A nanobody against a peptidase M41 domain-containing protein

The target is a peptidase M41 domain-containing protein from Mycobacteriaceae.

Target sequence: MVNRHKQVDNITAEDLAVAFHEAGHAVAAVLFGGRVRKAVLGDDPRVDCDVMLERHCAAITYSGPWAEARLVHGRRPGPRELHRVLAGTSDDEALCAAGGPAAAVGVVALLERCWPAVERVAVELLVSGQVGHAEICTALGLSDEGGPGSFELACIRSGLRGVS

Starting nanobody, numbered sequentially rather than by an antibody scheme: QVQLQESGGGLVQPGGSLRLSCAASGFTFRILLEYWVRQAPEKGLEWVSTIMDYGGTIYYKDSVKGRFTVSRDNAKNTLYLQMNSLKPEDAAQYYCAKVELIDKDSYRLETSRGQGTQVTVSS

Folding the sequences together gives this model.
């Protein structure tokens, strides 16, 4: 099995921040019905998705830096903490192009409810260097494979179902 | 920045137990997570467990779940790894590490790691 990502010999602060950043993107993508082929760390950290509706791009883009800010702050970050993470990044540029943080702020309550899943995906990224769709679904507690028609995802998004 | 000192390694028979300690000293604003990794001769580092600072959630590698337990004594500023039902494949140099916030204004984080303690499992 070929390892295409940086194996963490020592969990650096940079690796930790990147893992949560990518976990935020990956979990949000699945929450909105996307399929994540893989999320990876290493030289080119990224989340590769098969299906992503354009109307969810702002929320998914916001979720990476938000998860990173949440990690470092230790609780729900405010605008100041988020700005510190976003400033000068490609996510900031992408978010501006998608309508700015105001277009995405509605995702925050959902991410807070799903924080245990973000944490689980981030830890798996750190220890394995990558995760796939199935690991993200497991982290969210799904018994299906997600997708746009998933009843379980709809319940999570609406607040009828938590993630523990 | 914290300084870390592992101890408690040694020679044990299969099925035996050891308790590793990671004593921390020095100043930090906040610890974000603490973890144990291990390295057997001529092998890479292998993650063993992580404890998250803000929630106290503890994660374990599947192969050690149920056998290893992480705990922390805040009064002694010491992280522990209780290892039960030890197997030959657990033999390794065990390291503890912490990711800490070293500058709250710039959100600068750094990792501190100890020098390790040796666990040997042989019949």
């Amino acid at each position: 099995m070929v390892n295409r990502h940086k194996q963490v010999d020592n969990i650096t602060a940079e690796d930790l921040a990147v893992a949560f950043h990518e976990a935020g993107h990956a979990v949000a993508a699945v929450l909105f019905g996307g399929r994540v082929r893989k999320a990876v760390l290493g030289d080119d950290p990224r989340v590769d998705c098969d299906v992503m509706l354009e109307r969810h791009c702002a929320a998914i883009t916001y979720s990476g830096p938000w998860a990173e800010a949440r990690l470092v702050h230790g609780r729900r970050p405010g605008p100041r903490e988020l700005h510190r993470v976003l400033a000068g990044t490609s996510d900031d540029e992408a978010l501006c192009a998608a309508g700015g943080p105001a277009a995405a702020v509605g995702v925050v309550a959902l991410l807070e409810r799903c924080w245990p899943a973000v944490e689980r995906v981030a830890v798996e990224l750190l220890v394995s260097g990558q995760v796939g769709h199935a690991e993200i679904c497991t982290a969210l507690g799904l018994s299906d494979e997600g997708g746009p028609g998933s009843f379980e995802l709809a319940c999570i998004r609406s607040g009828l179902r938590g993630v523990s | 920045q914290v300084q870390l000192q592992e101890s408690g390694g040694g020679l044990v028979q299969p099925g035996g137990s050891l308790r590793l300690s990671c004593a921390a000293s020095g100043f930090t604003f906040r610890i974000l997570l603490e973890y144990w990794v291990r390295q057997a001769p001529e092998k890479g580092l292998e993650w063993v467990s992580t404890i998250m600072d803000y929630g106290g959630t503890i994660y374990y590698k599947d192969s050690v779940k149920g056998r290893f337990t992480v705990s922390r004594d805040n009064a002694k500023n010491t992280l522990y790894l209780q290892m039960n039902s030890l197997k030959p494949e657990d033999a390794a140099q065990y390291y503890c590490a912490k990711v800490e916030l070293i500058d709250k204004d710039s959100y600068r984080l750094e990792t501190s790691r100890g020098q390790g303690t040796q666990v040997t499992v042989s019949s």

Every structure and binding effect described here is a computational prediction, not a measurement.

Design 1. The Tyr107Phe form of the binder is predicted to grip the target less tightly. In CDR3, Tyr107 lies against the target's Val72, Glu81 and Arg84 and hydrogen bonds to His73. Phenylalanine keeps the ring but lacks the hydroxyl, so losing that bond is a plausible cause, although the variant cannot be placed reliably enough to check. The starting nanobody remains the parent sequence.

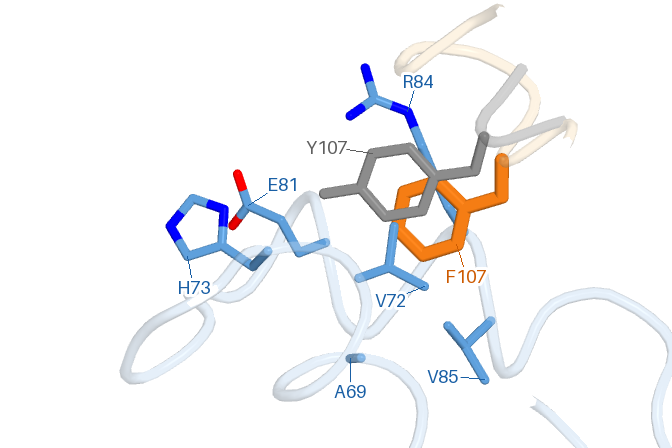
Tyr107Phe near target Val72, His73, Glu81 and Arg84, with the old side chain gray, the new one orange and target residues blue. Throughout, dashed lines are the polar contacts of just the one model drawn; only those that persist from model to model count as bonds in the text.

Design 2. Take Met52His, in CDR2. It is predicted to hurt binding and is dropped. Met52 rests against the target's Phe20 and Glu119, bridging two helices. The histidine variant gives no dependable structure, but a rigid, polar ring probably fits beside Phe20 less well than a flexible, nonpolar chain does.

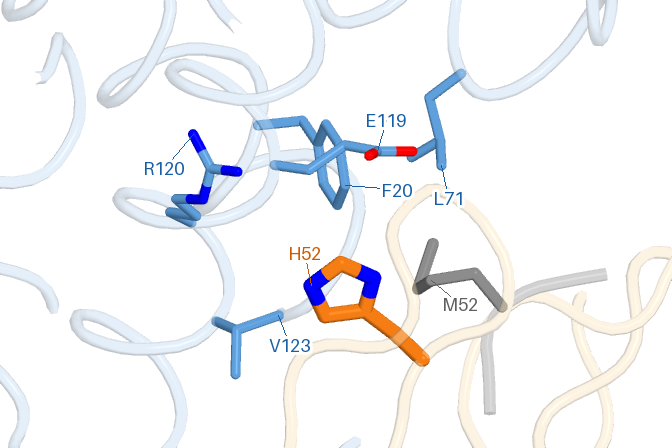
Met52His with target Phe20, Leu71, Glu119, Arg120 and Val123.

Design 3. The Val99Ile variant is expected to associate with the target more readily than the parent sequence. Both side chains at this CDR3 position meet the target's helical Ala13 and Leu16, so I suspect the extra carbon simply fills the same hydrophobic space better. The gain comes despite the loss of hydrogen bonds from binder Tyr35 to target Asn10 and from binder Thr111 to the target's Ile11 backbone. Ile99 is carried forward.

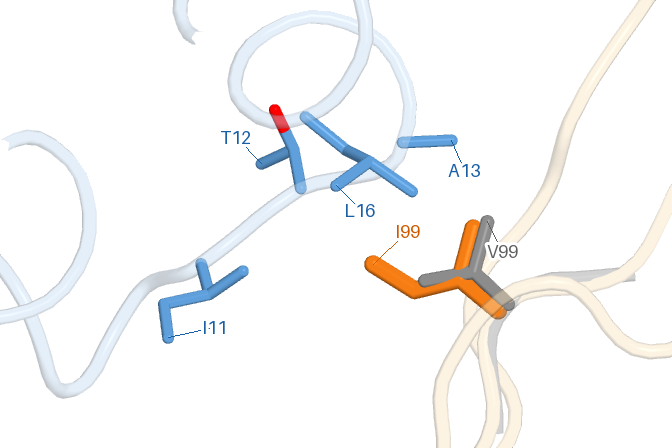
Val99Ile with target Ile11, Thr12, Ala13 and Leu16.

Design 4. With Leu109Tyr in place, the modelled binder binds far more loosely. In the parent sequence, this CDR3 leucine sits against the target's Ala13. Contact with so small a side chain implies a close approach to the helix, which may leave no room for a phenol ring. Without a trustworthy model of the variant, that remains an inference. Leucine stays.

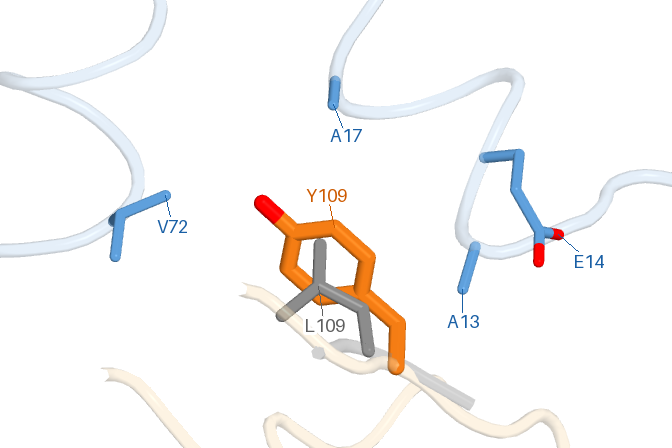
Leu109Tyr with target Ala13, Glu14, Ala17 and Val72.

Design 5. After Arg30His, the binder is predicted to hold on far more loosely than the parent sequence. Arg30 reaches from CDR1 to hydrogen bond with the backbone of target Leu71 and Val72, near a helix end, where carbonyls often lack partners. Histidine is probably too short to do the same, though its placement is uncertain. The substitution is discarded.

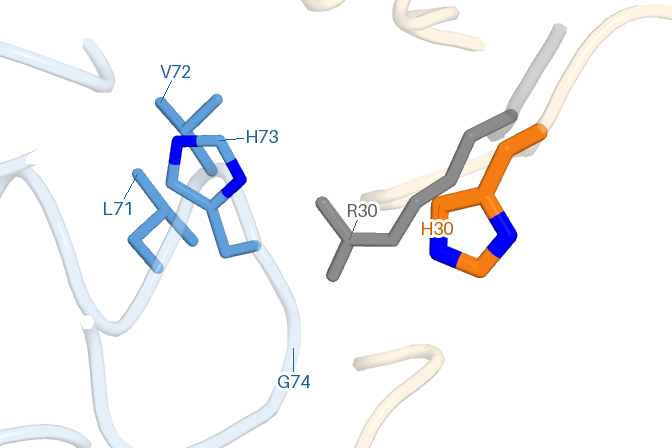
Arg30His with target Leu71, Val72, His73 and Gly74.

Design 6. The Arg30Leu form is computed to grip the target far less tightly, so arginine is retained. A leucine side chain cannot donate hydrogen bonds to the backbone of target Leu71 and Val72, and no convincing complex emerges. Together with the histidine result, this suggests that the site needs both reach and hydrogen bond donors.

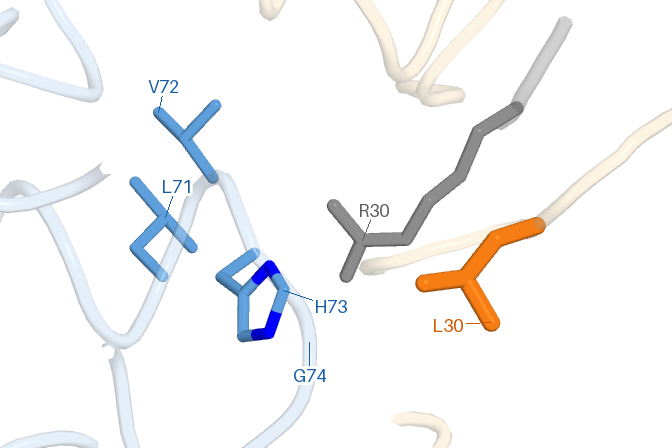
Arg30Leu with target Leu71, Val72, His73 and Gly74.

Design 7. Consider Leu33Ser, in CDR1. It weakens predicted binding and is not kept. Leu33 nestles against the target's Leu16, whereas serine only grazes it. A small, polar side chain presumably leaves this hydrophobic part of the helix poorly covered.

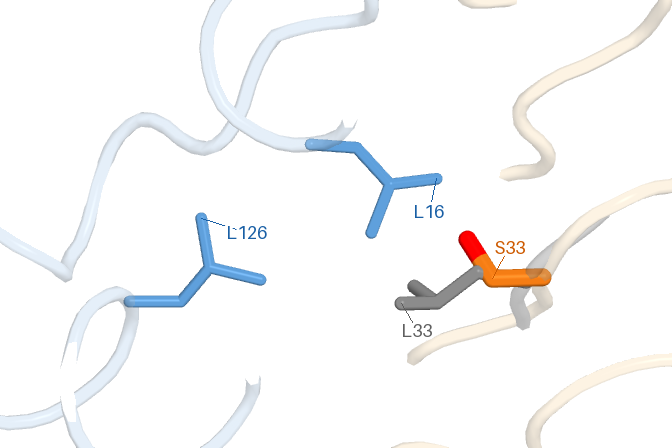
Leu33Ser with target Leu16 and Leu126.

Design 8. The Leu33Met variant is predicted to associate far more readily than the parent sequence. Methionine keeps the contact with target Leu16 and also reaches Ile11 and Leu126. Its longer, unbranched chain seems to tie together a hydrophobic patch formed by a loop and two helices, which would also explain why shortening it to serine costs something. Binder Leu45, in the framework, loses contact with target Asp9, apparently a tolerable price. Met33 joins Ile99 in the parent sequence.

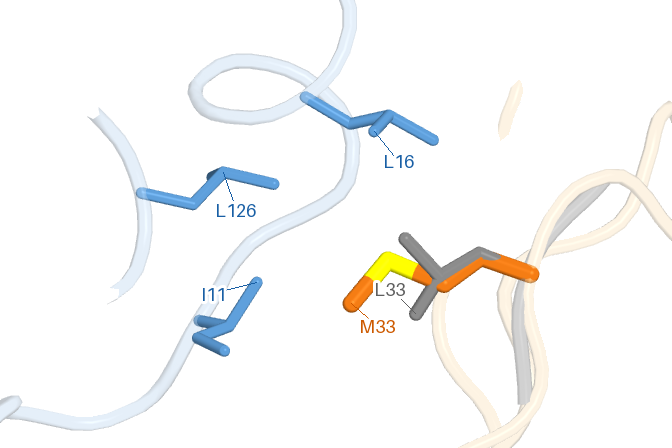
Leu33Met with target Ile11, Leu16 and Leu126.

Design 9. With Tyr107Phe made in this new background, the binder is expected to bind about as before. The ring keeps its contacts with target Val72, Glu81 and Arg84 and adds Val85. Unlike in the starting nanobody, Tyr107 here has no hydrogen bond to target His73, which may be why its hydroxyl is now dispensable. With no clear gain, tyrosine stays.

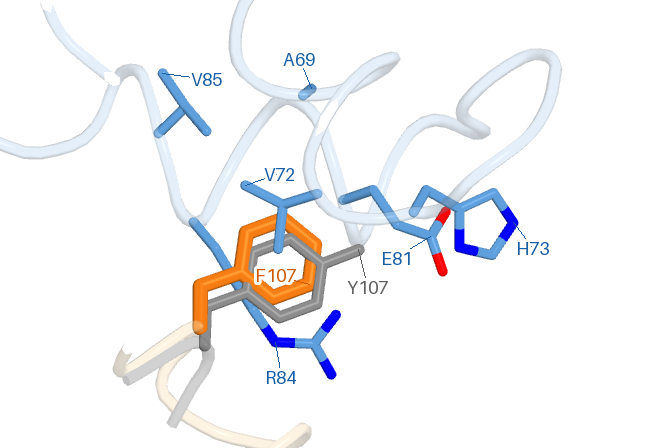
Tyr107Phe with target Val72, His73, Glu81, Arg84 and Val85.

Design 10. After Thr57Ser, the modelled binder holds on about as tightly as the parent sequence. Either residue at this CDR2 position hydrogen bonds to the target's Glu119, so threonine's methyl group appears to contribute little. Binder Leu45 regains its contact with target Asp9 without evident benefit, and Thr57 is retained.

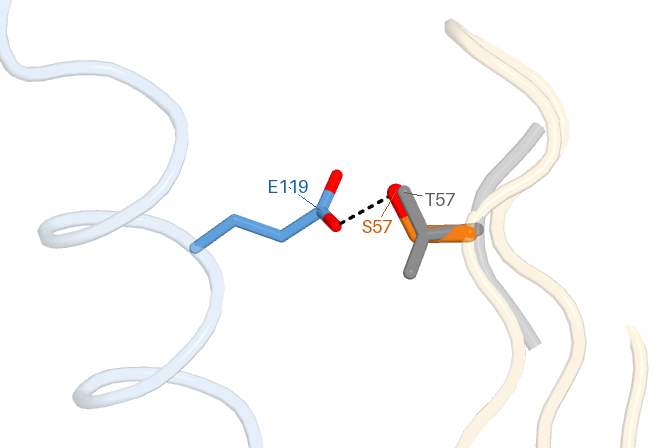
Thr57Ser with target Glu119.

Design 11. The Leu109Arg form is predicted to grip the target less tightly. Leucine here contacts target Val72, while arginine instead lies against Ala13 and forms a salt bridge with Glu14. Binder Leu45 and Leu101 pick up target Asp9 and Val72, respectively. However, binder Leu32 loses target Leu71, binder Tyr107 loses target Glu81, and binder Tyr35 gives up its hydrogen bond to the target's Ile11 backbone. The new interactions apparently do not repay that disturbance, and leucine stays.

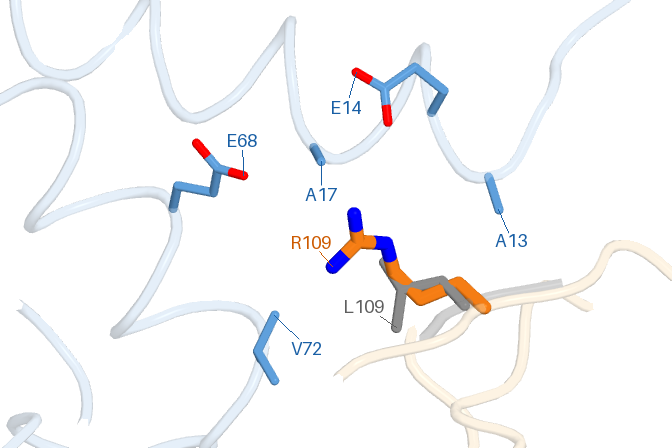
Leu109Arg with target Ala13, Glu14, Ala17, Glu68 and Val72.

Design 12. Now take Thr111Asp, in CDR3. It is predicted to help binding. Aspartate preserves threonine's hydrogen bond to the target's Ala13 backbone and adds contact with Thr12. Here a target loop runs into the start of a helix, where exposed backbone NH groups generally welcome a carboxylate, and that is a likely source of the gain. Asp111 is carried forward with Met33 and Ile99.

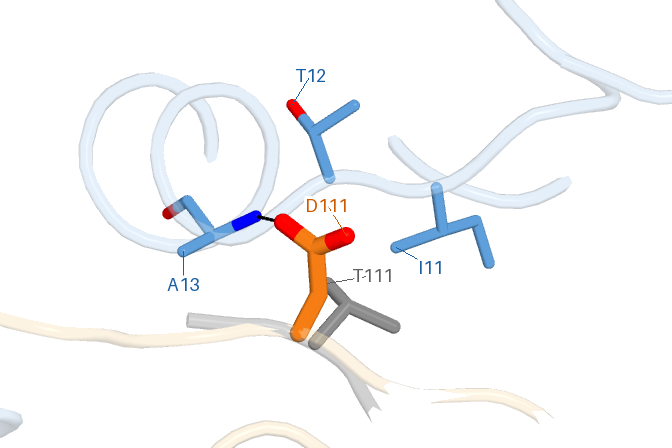
Thr111Asp with target Ile11, Thr12 and Ala13.

Design 13. The Glu100Thr variant is computed to associate about as readily as the parent sequence. Although this CDR3 position is next to the binder's Ile99, neither glutamate nor threonine makes a persistent contact with the target. That probably explains the indifference to size and charge, and Glu100 stays.

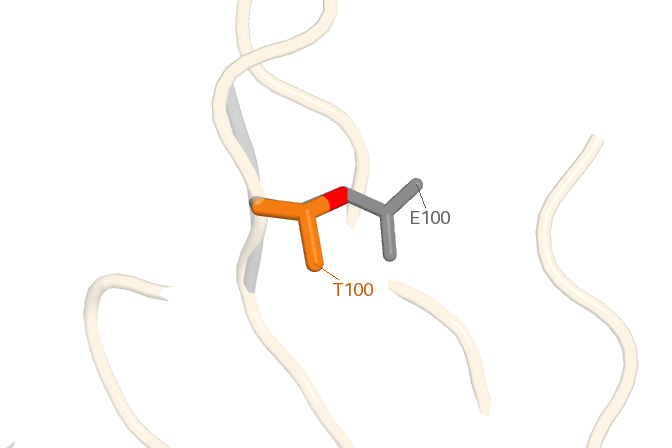
Glu100Thr, with no target residue near enough to be drawn.

Design 14. Once Leu109Arg is introduced alongside Asp111, the binder is predicted to bind more loosely. Leucine sits between target Ala13 and Val72, whereas arginine only brushes those residues and Ala17, this time without a salt bridge. Binder Leu32 again loses target Leu71. A long, charged side chain seems ill suited to this nonpolar spot in either background, and it is dropped.

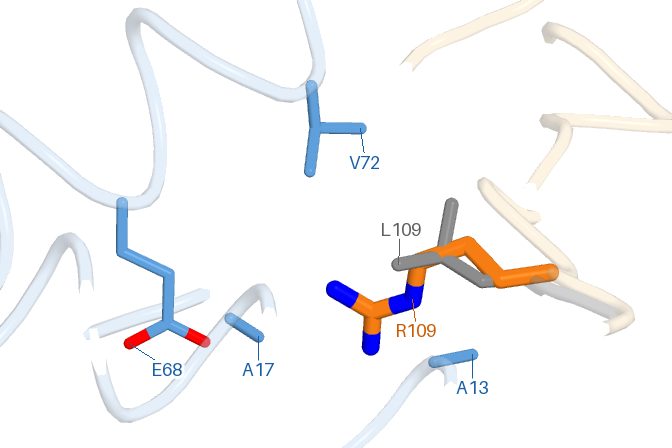
Leu109Arg with target Ala13, Ala17, Glu68 and Val72.

Design 15. After Asp111Lys, the binder is expected to hold on more loosely than the parent sequence. Lysine trades aspartate's contacts with target Thr12 and the Ala13 backbone for a salt bridge to Asp9 and a hydrogen bond to the Ile11 backbone. Elsewhere, binder Tyr54 gains target Gly74, while binder Leu109 loses target Val72. I infer that accepting a hydrogen bond at the start of the helix, which lysine's ammonium group cannot do, is worth more than the ion pair. Aspartate is retained.

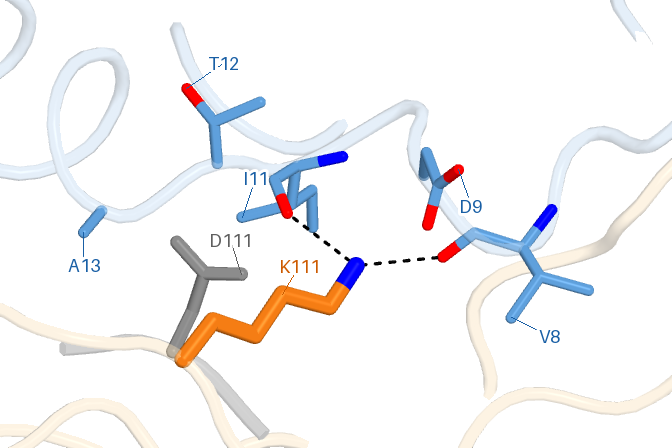
Asp111Lys with target Asp9, Ile11, Thr12 and Ala13.

Design 16. The Asp111Leu form has a weaker predicted grip and is set aside. Leucine resembles aspartate in shape, but it cannot make the hydrogen bond to the target's Ala13 backbone and only skims Ile11 and Ala13. Binder Tyr35 also loses its bond to the target's Ile11 backbone, and binder Leu109 parts from target Val72. Polarity, more than bulk, seems to be what position 111 needs.

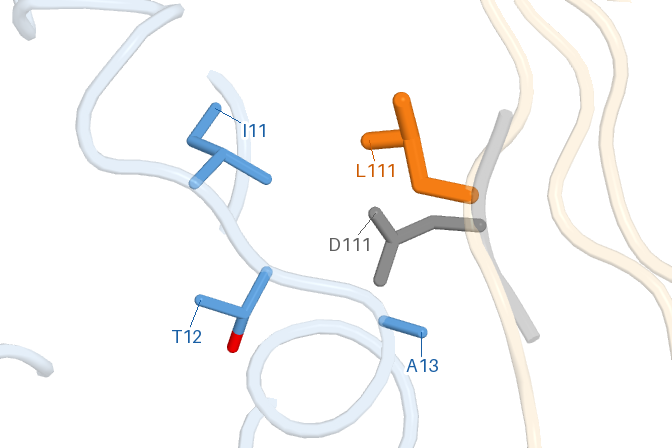
Asp111Leu with target Ile11, Thr12 and Ala13.

Design 17. Consider Tyr107Phe again, now with Asp111 present. It leaves predicted binding essentially unchanged. Phenylalanine keeps tyrosine's contacts with target Val72, Glu81 and Arg84 and adds His73 and Val85, yet the extra contacts bring no clear advantage. As in design 9, there is no tyrosine hydrogen bond to lose, so the ring appears to do the work. The parent sequence stands.

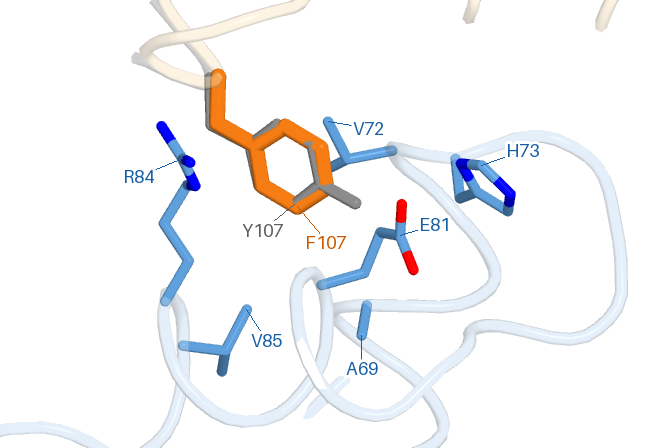
Tyr107Phe with target Val72, His73, Glu81, Arg84 and Val85.

Design 18. The Leu109Pro variant is predicted to associate far less readily than the parent sequence. Leucine's packing against target Ala13 and Val72 gives way to glancing contacts with Thr12 and Ala13, and the binder shifts on the target. Binder Tyr107 gains target Ala13 but loses Glu81, binder Leu32 leaves target Leu71, and binder Tyr35 loses its bond to the target's Ile11 backbone. Proline has less reach and restricts the backbone, so it may distort CDR3 as well as remove packing. It is discarded.

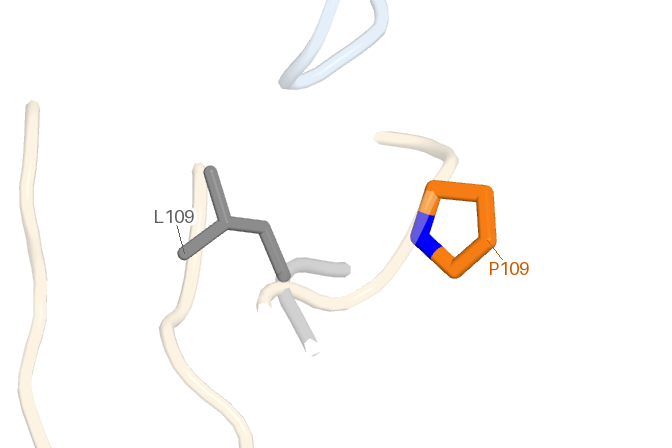
Leu109Pro, with the previous binder superimposed on the new pose and no target residue near enough to be drawn.

The best overall is design 12, which carries Leu33Met/Val99Ile/Thr111Asp. It is predicted to bind far better than the starting nanobody, and its interface is modelled with confidence.

Final sequence: QVQLQESGGGLVQPGGSLRLSCAASGFTFRILMEYWVRQAPEKGLEWVSTIMDYGGTIYYKDSVKGRFTVSRDNAKNTLYLQMNSLKPEDAAQYYCAKIELIDKDSYRLEDSRGQGTQVTVSS

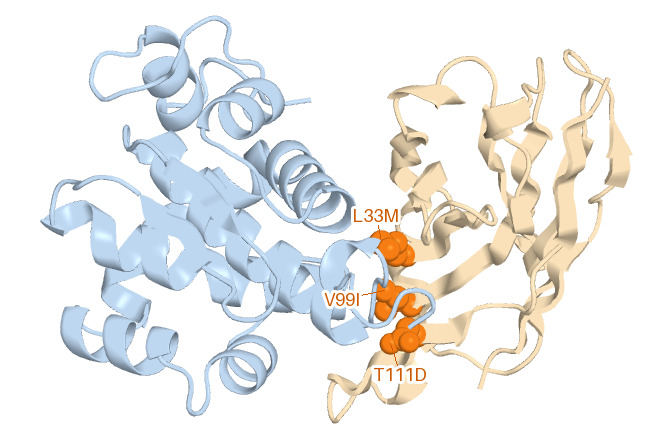
The whole final complex, with the target pale blue, the binder pale orange and the Leu33Met/Val99Ile/Thr111Asp side chains as orange spheres.

The predictions favor a binder that covers the target's hydrophobic patch around Ile11, Ala13, Leu16 and Leu126, using a long, flexible methionine at position 33 and isoleucine at 99. They favor leucine at 109, between target Ala13 and Val72, and methionine over histidine at 52, beside target Phe20. At binder position 107, either tyrosine or phenylalanine serves, except where the tyrosine hydrogen bonds to target His73.

The favored polar contacts are largely with the target's backbone: binder Arg30 with target Leu71 and Val72, and binder Asp111 with target Ala13. Binder Thr57 and Tyr59 also hydrogen bond to target Glu119, and serine does about as well at 57. The binder's Leu32, Tyr35, Leu45 and Trp47 complete the modelled interface, but like Tyr59 they are never varied, so their preferences are unknown.

The predictions argue against replacing Arg30 with a shorter side chain, making position 33 small and polar, putting tyrosine, arginine or proline at 109, or putting lysine or leucine at 111. They also caution against trading existing contacts for a salt bridge, since the variants that reach target Asp9 or Glu14 in this way give up packing or hydrogen bonds and are predicted to bind more weakly.